# Reading the interface between a minibinder and GemA

The starting design is a helical minibinder of 93 residues that rests its second helix against the regulatory protein GemA, supported by neighboring helices and a loop. None of the binders described here has been made or assayed; their structures and binding effects are all computed.

Target sequence: MKSTKEQRKQIKIRQKMMGMSESDYRAFLSGWDVGSCTEMSREQAGEAIAALDKQMLSYGICSKGVEFWASAPGNLKTRYDDLLPRDACFATPAQLRYLEKLWVQVTRQKTWVRAMDAFKAFLQNRFHVGDILWVKREDVGKIANVLKVMQDEEVTKPG

Starting binder sequence: SAQEQALADIAQNIADGGGVDMASAMRDAEIEQLIEWMLGQLPPDERARQRRQVDRVVDEARRAGGRSKSQYLQLALILSRIAARVDRLRRAQ

Modelled complex:
């Protein structure tokens, strides 16, 4: 039986979210001796989706829906650069983007704006920090560890 | 310098297990600066070996014609290894 339309959609979404080039995508598919996801069986397509999910988790990419990413800023790699120059006691823009990425993996919010509001509340309640902008450099590791524990709980949930 | 301290703090975050997520959050130029700083923390012989590993990972991805994982995954794995080594050297003092 050939792959379903839904399975093929799920593969293409994951390719897009991971930023796989067409070359990387073809190499991935060659593991099943196919040149496109339309050539895959239903079983092979299921295996491919599971493999991509595992790789996305390894990369720290979460499988958020279309509504979430449609509401997100267009360039996440330049977020917080406008804070420079900043005092050495505060987290660097790269560290802030790192924490934000970890939060995105665990939040249940359906839009980016709501996810960032929830992250602000998390920082306020758990770390007594008024906003991500005020995160101290010394606290980045602590916050990251809490978020990683939350991520592990989400991955190990039944279902 | 302030830049070197920032790179050291990022390297520590990677050594503590943040390598994949940190690398995916950084621009290529930031990753290049981090690599140069970390390699500079290694003894000369080890530095040369790790430099070759970085170059090999990049070259293999290029030669594979898209059969490799994304550049960020391969870079994240080697960044994690080098950061862990830098951390161990510091702790051994």
């Amino acid at each position: 039986m050939k792959s379903t339309k839904e399975q093929r959609k799920q593969i293409k979404i994951r390719q897009k979210m991971m930023g796989m080039s067409e070359s990387d995508y073809r190499a991935f598919l060659s593991g099943w001796d196919v040149g496109s996801c339309t050539e895959m069986s239903r079983e092979q397509a299921g295996e491919a989706i599971a493999a991509l999910d595992k790789q996305m988790l390894s990369y720290g990419i979460c499988s958020k829906g279309v509504e979430f990413w449609a509401s997100a800023p267009g360039n996440l790699k330049t977020r917080y650069d406008d804070l420079l120059p900043r005092d050495a006691c505060f987290a660097t823009p790269a560290q802030l983007r790192y924490l934000e990425k970890l939060w995105v993996q665990v939040t249940r919010q359906k839009t980016w704006v709501r996810a960032m509001d929830a992250f602000k509340a998390f920082l306020q309640n758990r770390f007594h920090v008024g906003d991500i902008l005020w995160v101290k450099r010394e606290d980045v590791g602590k916050i990251a560890n809490v978020l990683k524990v939350m991520q592990d709980e989400e991955v190990t949930k039944p279902g | 310098s302030a830049q070197e301290q920032a790179l050291a703090d990022i390297a520590q975050n990677i050594a503590d297990g943040g390598g994949v997520d940190m690398a995916s959050a950084m621009r290529d130029a930031e990753i290049e600066q981090l690599i140069e700083w970390m390699l500079g923390q290694l003894p000369p012989d080890e530095r040369a070996r790790q430099r070759r590993q970085v170059d090999r990972v990049v070259d293999e991805a290029r030669r594979a014609g898209g059969r490799s994982k994304s550049q960020y995954l391969q870079l994240a794995l080697i960044l994690s290894r080098i950061a862990a080594r830098v951390d161990r050297l510091r702790r051994a003092q």

Binder helix 2 lies along the target helix carrying R97, Y98, K101, L102 and Q105. The following loop and the start of helix 3 meet target K77, D81 and R97. Helix 1 reaches target Q95 and R137, while helix 5 touches target Y59 and K77.

Each mutant carries replacements in the binder and is compared with the parent, the best design so far.

## Helix 2 and its surroundings

The first mutant combines N13S and D21I. In the parent, N13 hydrogen-bonds to target Q95, while D21 lies against target Y98 and L102 and hydrogen-bonds to Q105. Predicted affinity decreases. I21 touches target G60, Y98, K101, L102 and Q105, but S13 only grazes the target. Both hydrogen bonds disappear, as does the one from binder R27 to the backbone of target K77. Broader nonpolar contact apparently fails to repay the polar losses.

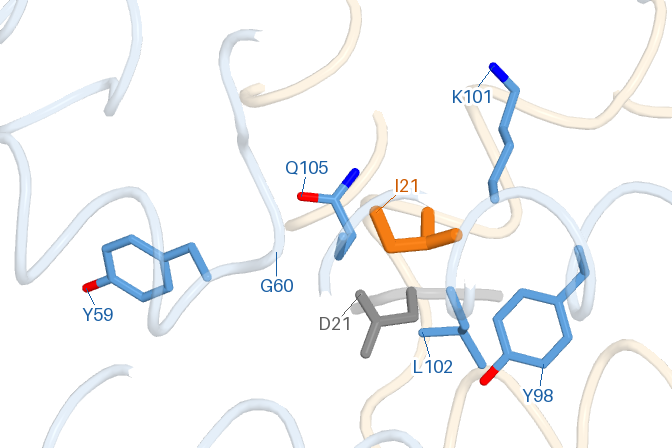
D21I beside target Y59, G60, Y98, K101, L102 and Q105, with the old side chain gray, the new one orange and target residues blue. The close-ups each come from a single predicted structure, whose polar contacts are dashed; the text counts only contacts that most of the models share.

D21P replaces the same aspartate, this time with K69D, at a helix 5 lysine that brushes target Q55 and Y59. The pair is strongly disfavored by the calculation, and no reliable binding pose emerges. Proline cannot reproduce the side-chain hydrogen bond to target Q105, although the charge reversal at binder position 69 may also contribute.

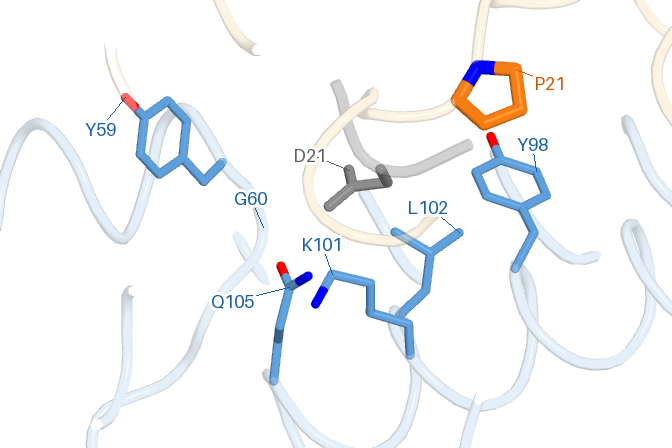
D21P overlaid on the parent's pose, near target Y98, K101, L102 and Q105.

Binder I10 rests on target Q95, and binder S24 on target K101. With I10G and S24G, the predicted effect is strongly negative, and the binder's placement becomes uncertain. Glycine removes these side chains and generally destabilizes helices, so both packing and fold may suffer.

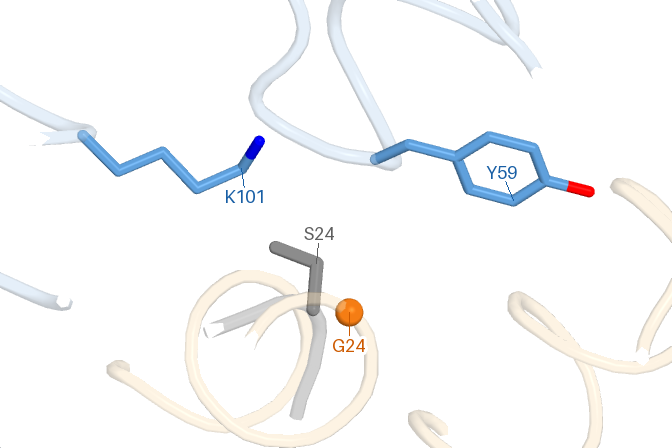
S24G overlaid on the parent's pose, with target Y59 and K101.

The next mutant introduces A25Y and R27Y. A25 nestles against target R97 and Y98, its backbone hydrogen-bonded to R97. R27 lies along target K77, bonds to its backbone and forms a salt bridge with target D81. The combination is computed to be highly unfavorable, leaving no dependable pose. A ring may be too large for alanine's space, and tyrosine cannot supply arginine's positive charge.

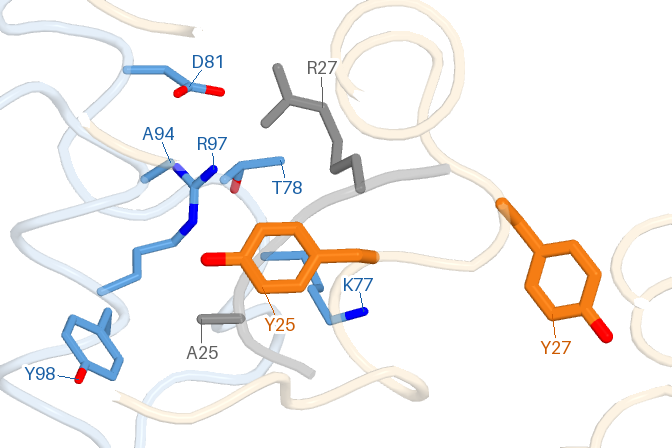
A25Y and R27Y overlaid on the parent's pose, among target K77, D81, R97 and Y98.

## The loops and the helices beside them

V20S changes a helix 2 valine that leans on target Y59, and R67Y changes a loop arginine that skims target D24 and A27. Predicted affinity decreases sharply. The mutant cannot be placed with confidence, so the cause is unclear; a lost nonpolar contact or weaker attraction to target D24 could be involved.

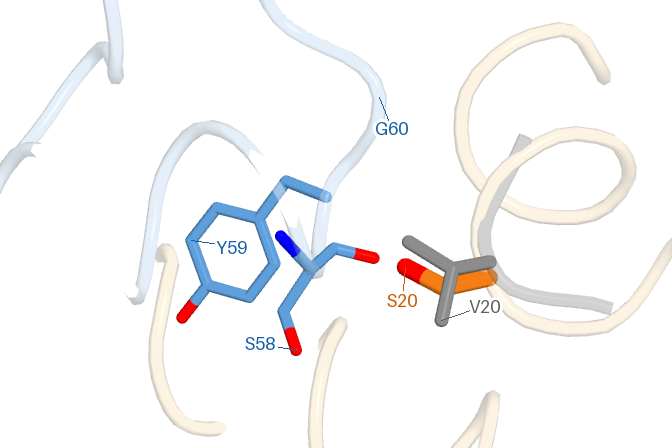
V20S overlaid on the parent's pose, facing target S58, Y59 and G60.

I10M alters the side chain against target Q95, while G66I replaces a loop glycine at the fringe of target D24 and A27. Together they are expected to reduce affinity greatly. M10 keeps the contact with target Q95, I66 reaches target M20, F28 and Q55, and binder A2 and A6 engage target R137. Binder R27, however, loses its bond to the target K77 backbone. That loss, or strain in a loop deprived of glycine, may outweigh the added contacts.

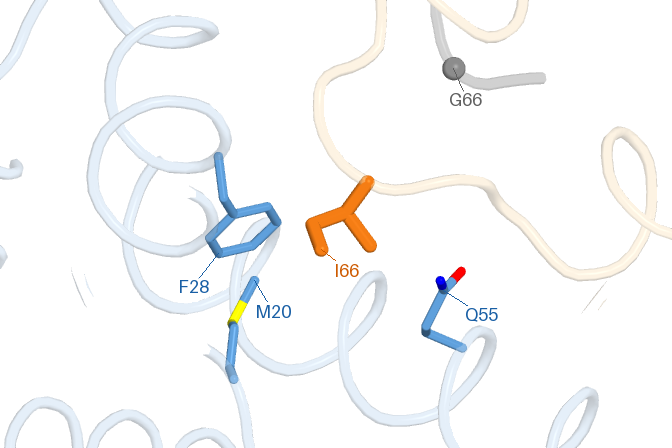
G66I near target M20, F28 and Q55, with the parent overlaid on the mutant's pose.

D21S comes paired with E30A. D21 supplies the hydrogen bond to target Q105, and E30 forms a salt bridge with target R97 while sitting near the like-charged target D81. The calculation strongly disfavors this mutant and yields no trustworthy pose. Any relief from repulsion seems insufficient when the salt bridge is removed, and serine may be too short to stand in for aspartate.

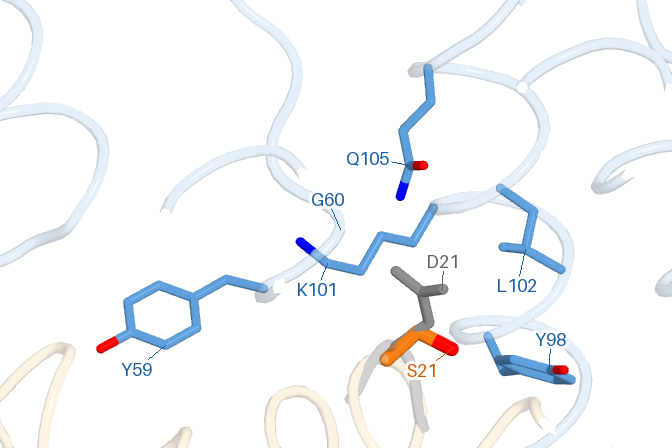
D21S overlaid on the parent's pose, beside target Y98, K101, L102 and Q105.

M26D and S68R fall in separate loops. M26 hydrogen-bonds through its backbone to target K77, and S68 lightly touches target D24 and A27. The predicted effect is large and negative, with the binding geometry unresolved. Aspartate could in principle keep a backbone bond, so the contacts alone do not explain the result.

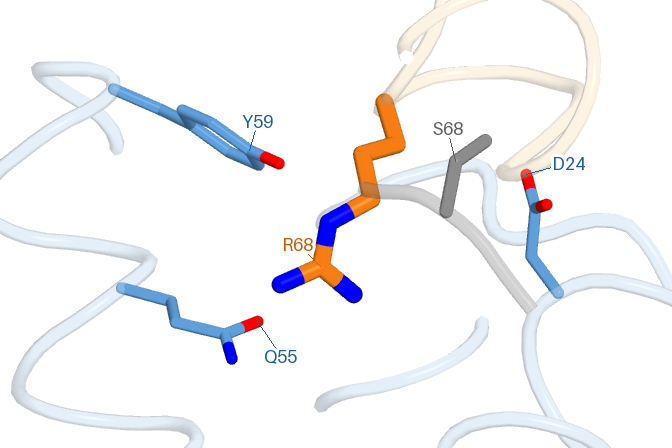
S68R overlaid on the parent's pose, with target D24, Q55 and Y59.

## Helices 2 and 5 away from the contact surface

A23L and L77F replace binder residues that have no lasting contact with GemA. Predicted affinity increases, and this mutant becomes the parent. Neither new side chain engages the target, and binder A25 even loses its packing against target Y98. The contacts offer no explanation, but the larger hydrophobic groups may fill space within the binder and steady its helices.

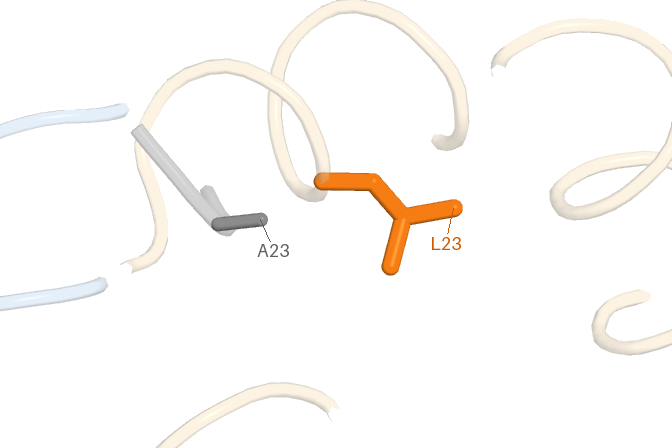
A23L, with no target residue near enough to be drawn.

In this parent, binder V20 no longer holds a steady contact with the target, and binder A76 has none either. The mutant carrying V20P and A76G is favored by the calculation, so both replacements are carried forward with A23L and L77F. P20 and G76 also stay off the target. Proline is often tolerated near the start of a helix and may set the shape of helix 2, while glycine may make room within the fold, but their effects cannot be separated.

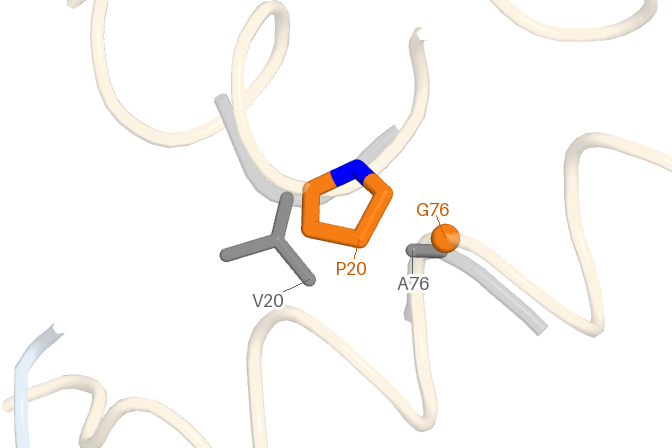
V20P and A76G, with no target residue within drawing range.

## Helix 1 and the central contacts

Q5A shortens a glutamine that only grazes target R137, and M38Q changes a helix 3 methionine with no regular target contact. The pair is computed to be unfavorable. A5 still grazes target R137, but the binder shifts position. A polar group at binder position 38 might disturb internal packing, though the contacts give no clear cause.

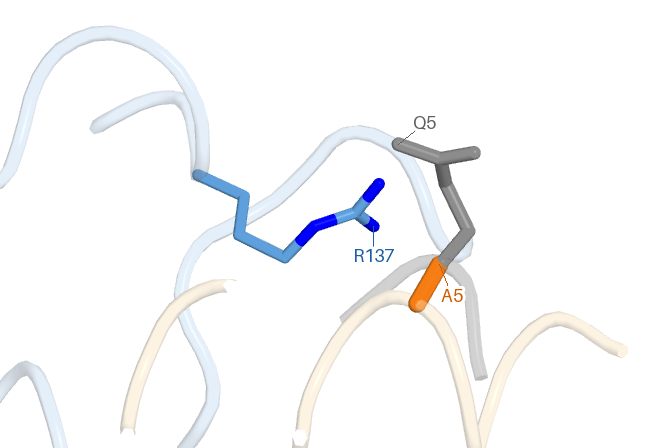
Q5A next to target R137.

Binder M22 now sits against target Q95 and Y98. Binder A25 once more touches target Y98, alongside its packing and backbone bond with target R97. M22Y with A25H is expected to reduce affinity substantially, and no convincing pose is found. Crowding is plausible, as it was for A25Y, because a backbone this close to the target may leave little room for rings.

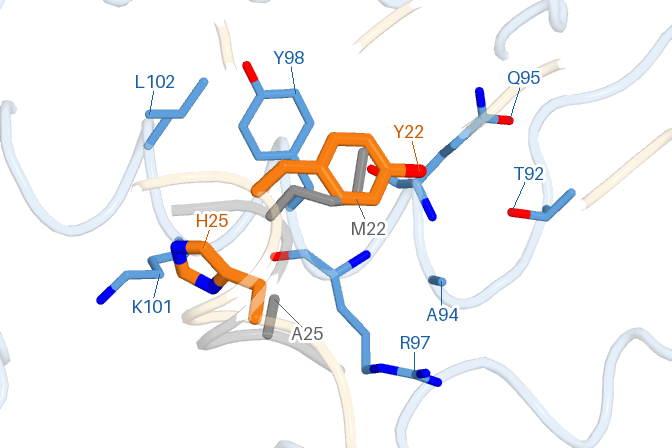
M22Y and A25H overlaid on the parent's pose, among target A94, Q95, R97 and Y98.

Q5M and A6V modify the edge of the interface, where Q5 and A6 skim target R137 and A6 also skims target T92. Here the predicted effect is negative. M5 settles against target R137 and V6 against target T92, so closer contact again brings no predicted gain. Valine's modest helix-forming tendency could be one cost.

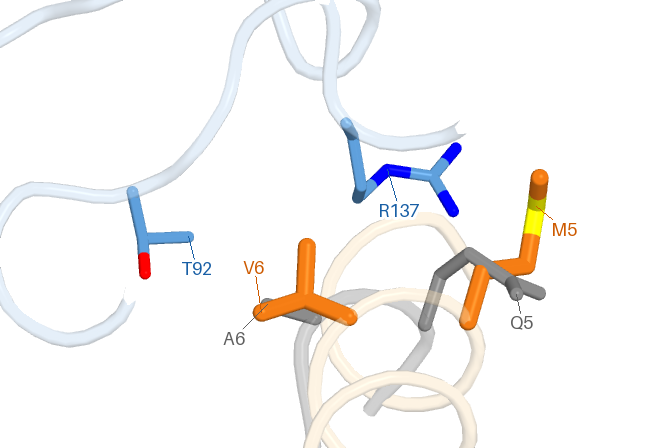
Q5M and A6V with target T92 and R137.

## The patch around target K77 and D81

R27F and Y72R change residues that both hydrogen-bond to target K77, with R27 also pairing with target D81. Predicted affinity decreases steeply, and the pose is uncertain. Phenylalanine can make neither of arginine's polar interactions, while the new R72 may be repelled by the target lysine.

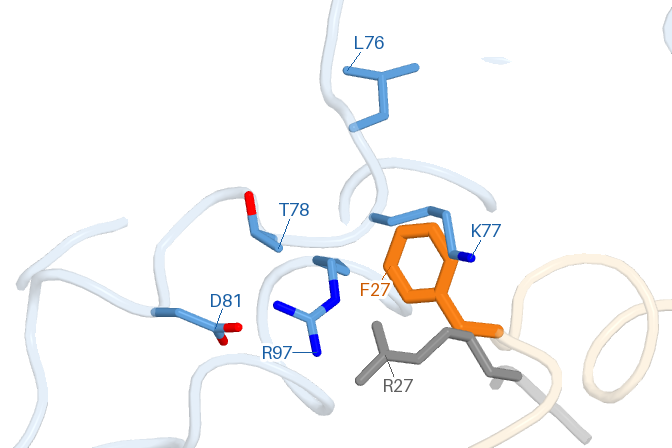
R27F beside target K77, T78, D81 and R97.

R27W replaces that same arginine, accompanied by S68Y at a serine that now brushes target S58. This mutant is heavily disfavored by the calculation and has no well-defined placement. The similar results with tyrosine, phenylalanine and tryptophan suggest that binder position 27 needs its charge and hydrogen bonding, although each ring comes with a second replacement.

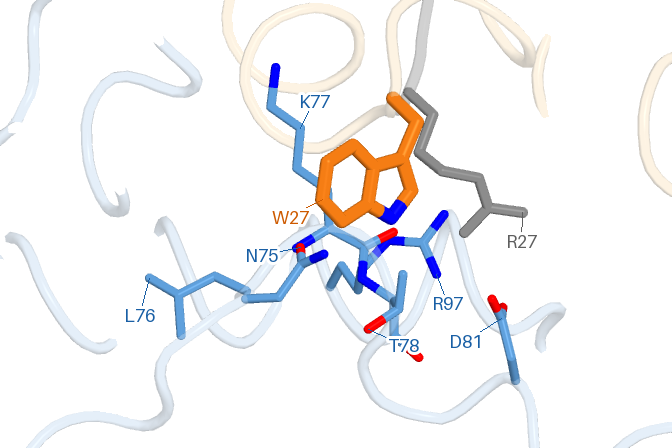
R27W overlaid on the parent's pose, near target K77, T78, D81 and R97.

## The helix 1 edge and sites across the interface

A6S changes the alanine bordering target T92 and R137. Its companion D21L changes the aspartate that touches target Y98, K101 and L102 and bonds to Q105. The outcome is computed to be very unfavorable. S6 gains a hydrogen bond to target R137, and L21 keeps the packing and adds target G60, but the bond to Q105 is gone. The pose shifts, binder M22 leaves target Q95, and binder R27 loses its bond to the target K77 backbone. As with D21I, a hydrophobic residue here may loosen the alignment of helix 2 and its loop.

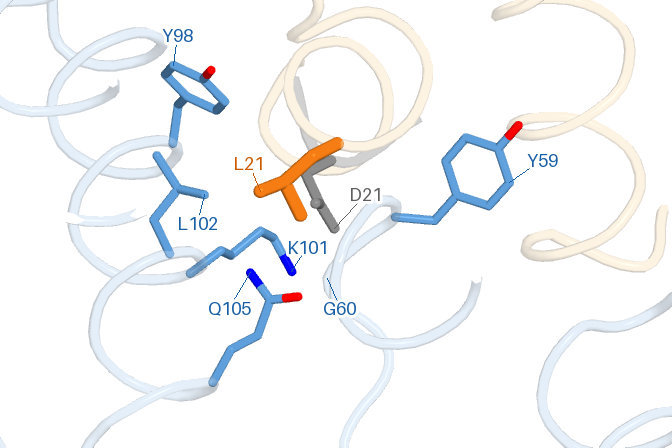
D21L near target G60, Y98, K101, L102 and Q105, with the parent overlaid on the mutant's pose.

A6F places a ring at the same edge position, while G65K replaces a loop glycine that makes no sustained target contact. Predicted affinity decreases markedly, and the parent is retained. In a shifted pose, F6 meets target T92, K65 meets target G31 and W32, and binder Y72 gains contact with target Y59. These additions may draw the binder out of a better arrangement, or the loop may need glycine's flexibility.

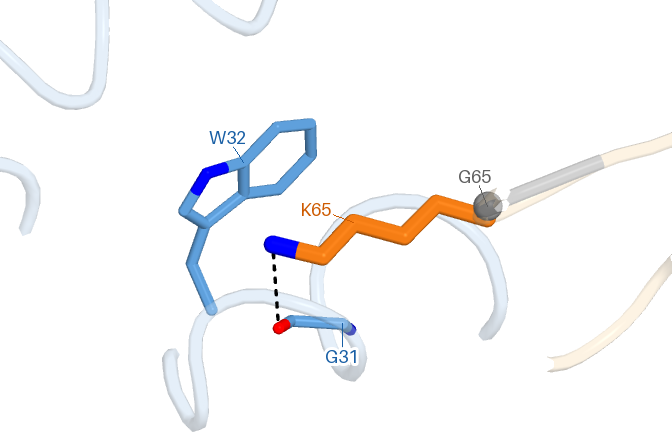
G65K near target G31 and W32, with the parent overlaid on the mutant's pose.

## The interface as a whole

The best design carries V20P, A23L, A76G and L77F, and its predicted affinity is far above that of the start.

Final binder sequence: SAQEQALADIAQNIADGGGPDMLSAMRDAEIEQLIEWMLGQLPPDERARQRRQVDRVVDEARRAGGRSKSQYLQLGFILSRIAARVDRLRRAQ

Its interface is modelled with confidence. The central contacts persist, while binder K69 now lies against target S58 and Y59.

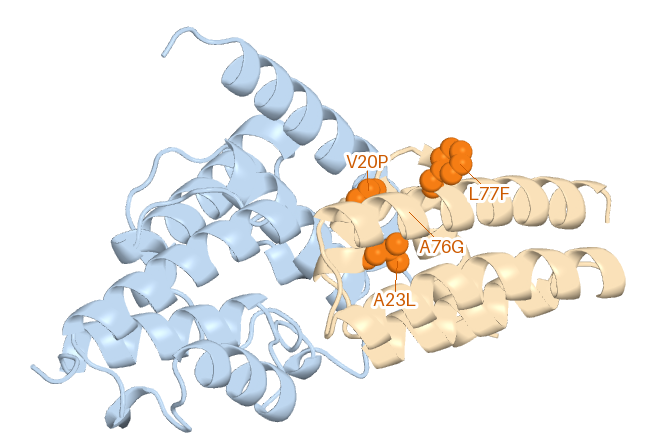
The final complex, with the target pale blue, the binder pale orange and side chains that differ from the start as orange spheres.

The predictions favor a binder with an aspartate at position 21 to hydrogen-bond to target Q105, a methionine at 22 against target Q95 and Y98, and small residues at 24 and 25, serine and alanine, beside target K101 and R97. They also favor an arginine at 27 for target K77 and D81, a glutamate at 30 for target R97, and a tyrosine at 72 for target K77. On helix 1, D9 pairs with target R137, while I10 and N13 give target Q95 a nonpolar surface and a hydrogen-bond partner. Because the replacements come in pairs, these individual preferences remain inferences.

The calculations argue against hydrophobic residues at binder position 21, rings at 22, 25 or 27, glycines at 10 and 24, and extra bulk at the helix 1 edge or at loop positions 65 to 68. They favor keeping the polar contacts intact and adjusting the residues of helices 2 and 5 that lie off the binding face.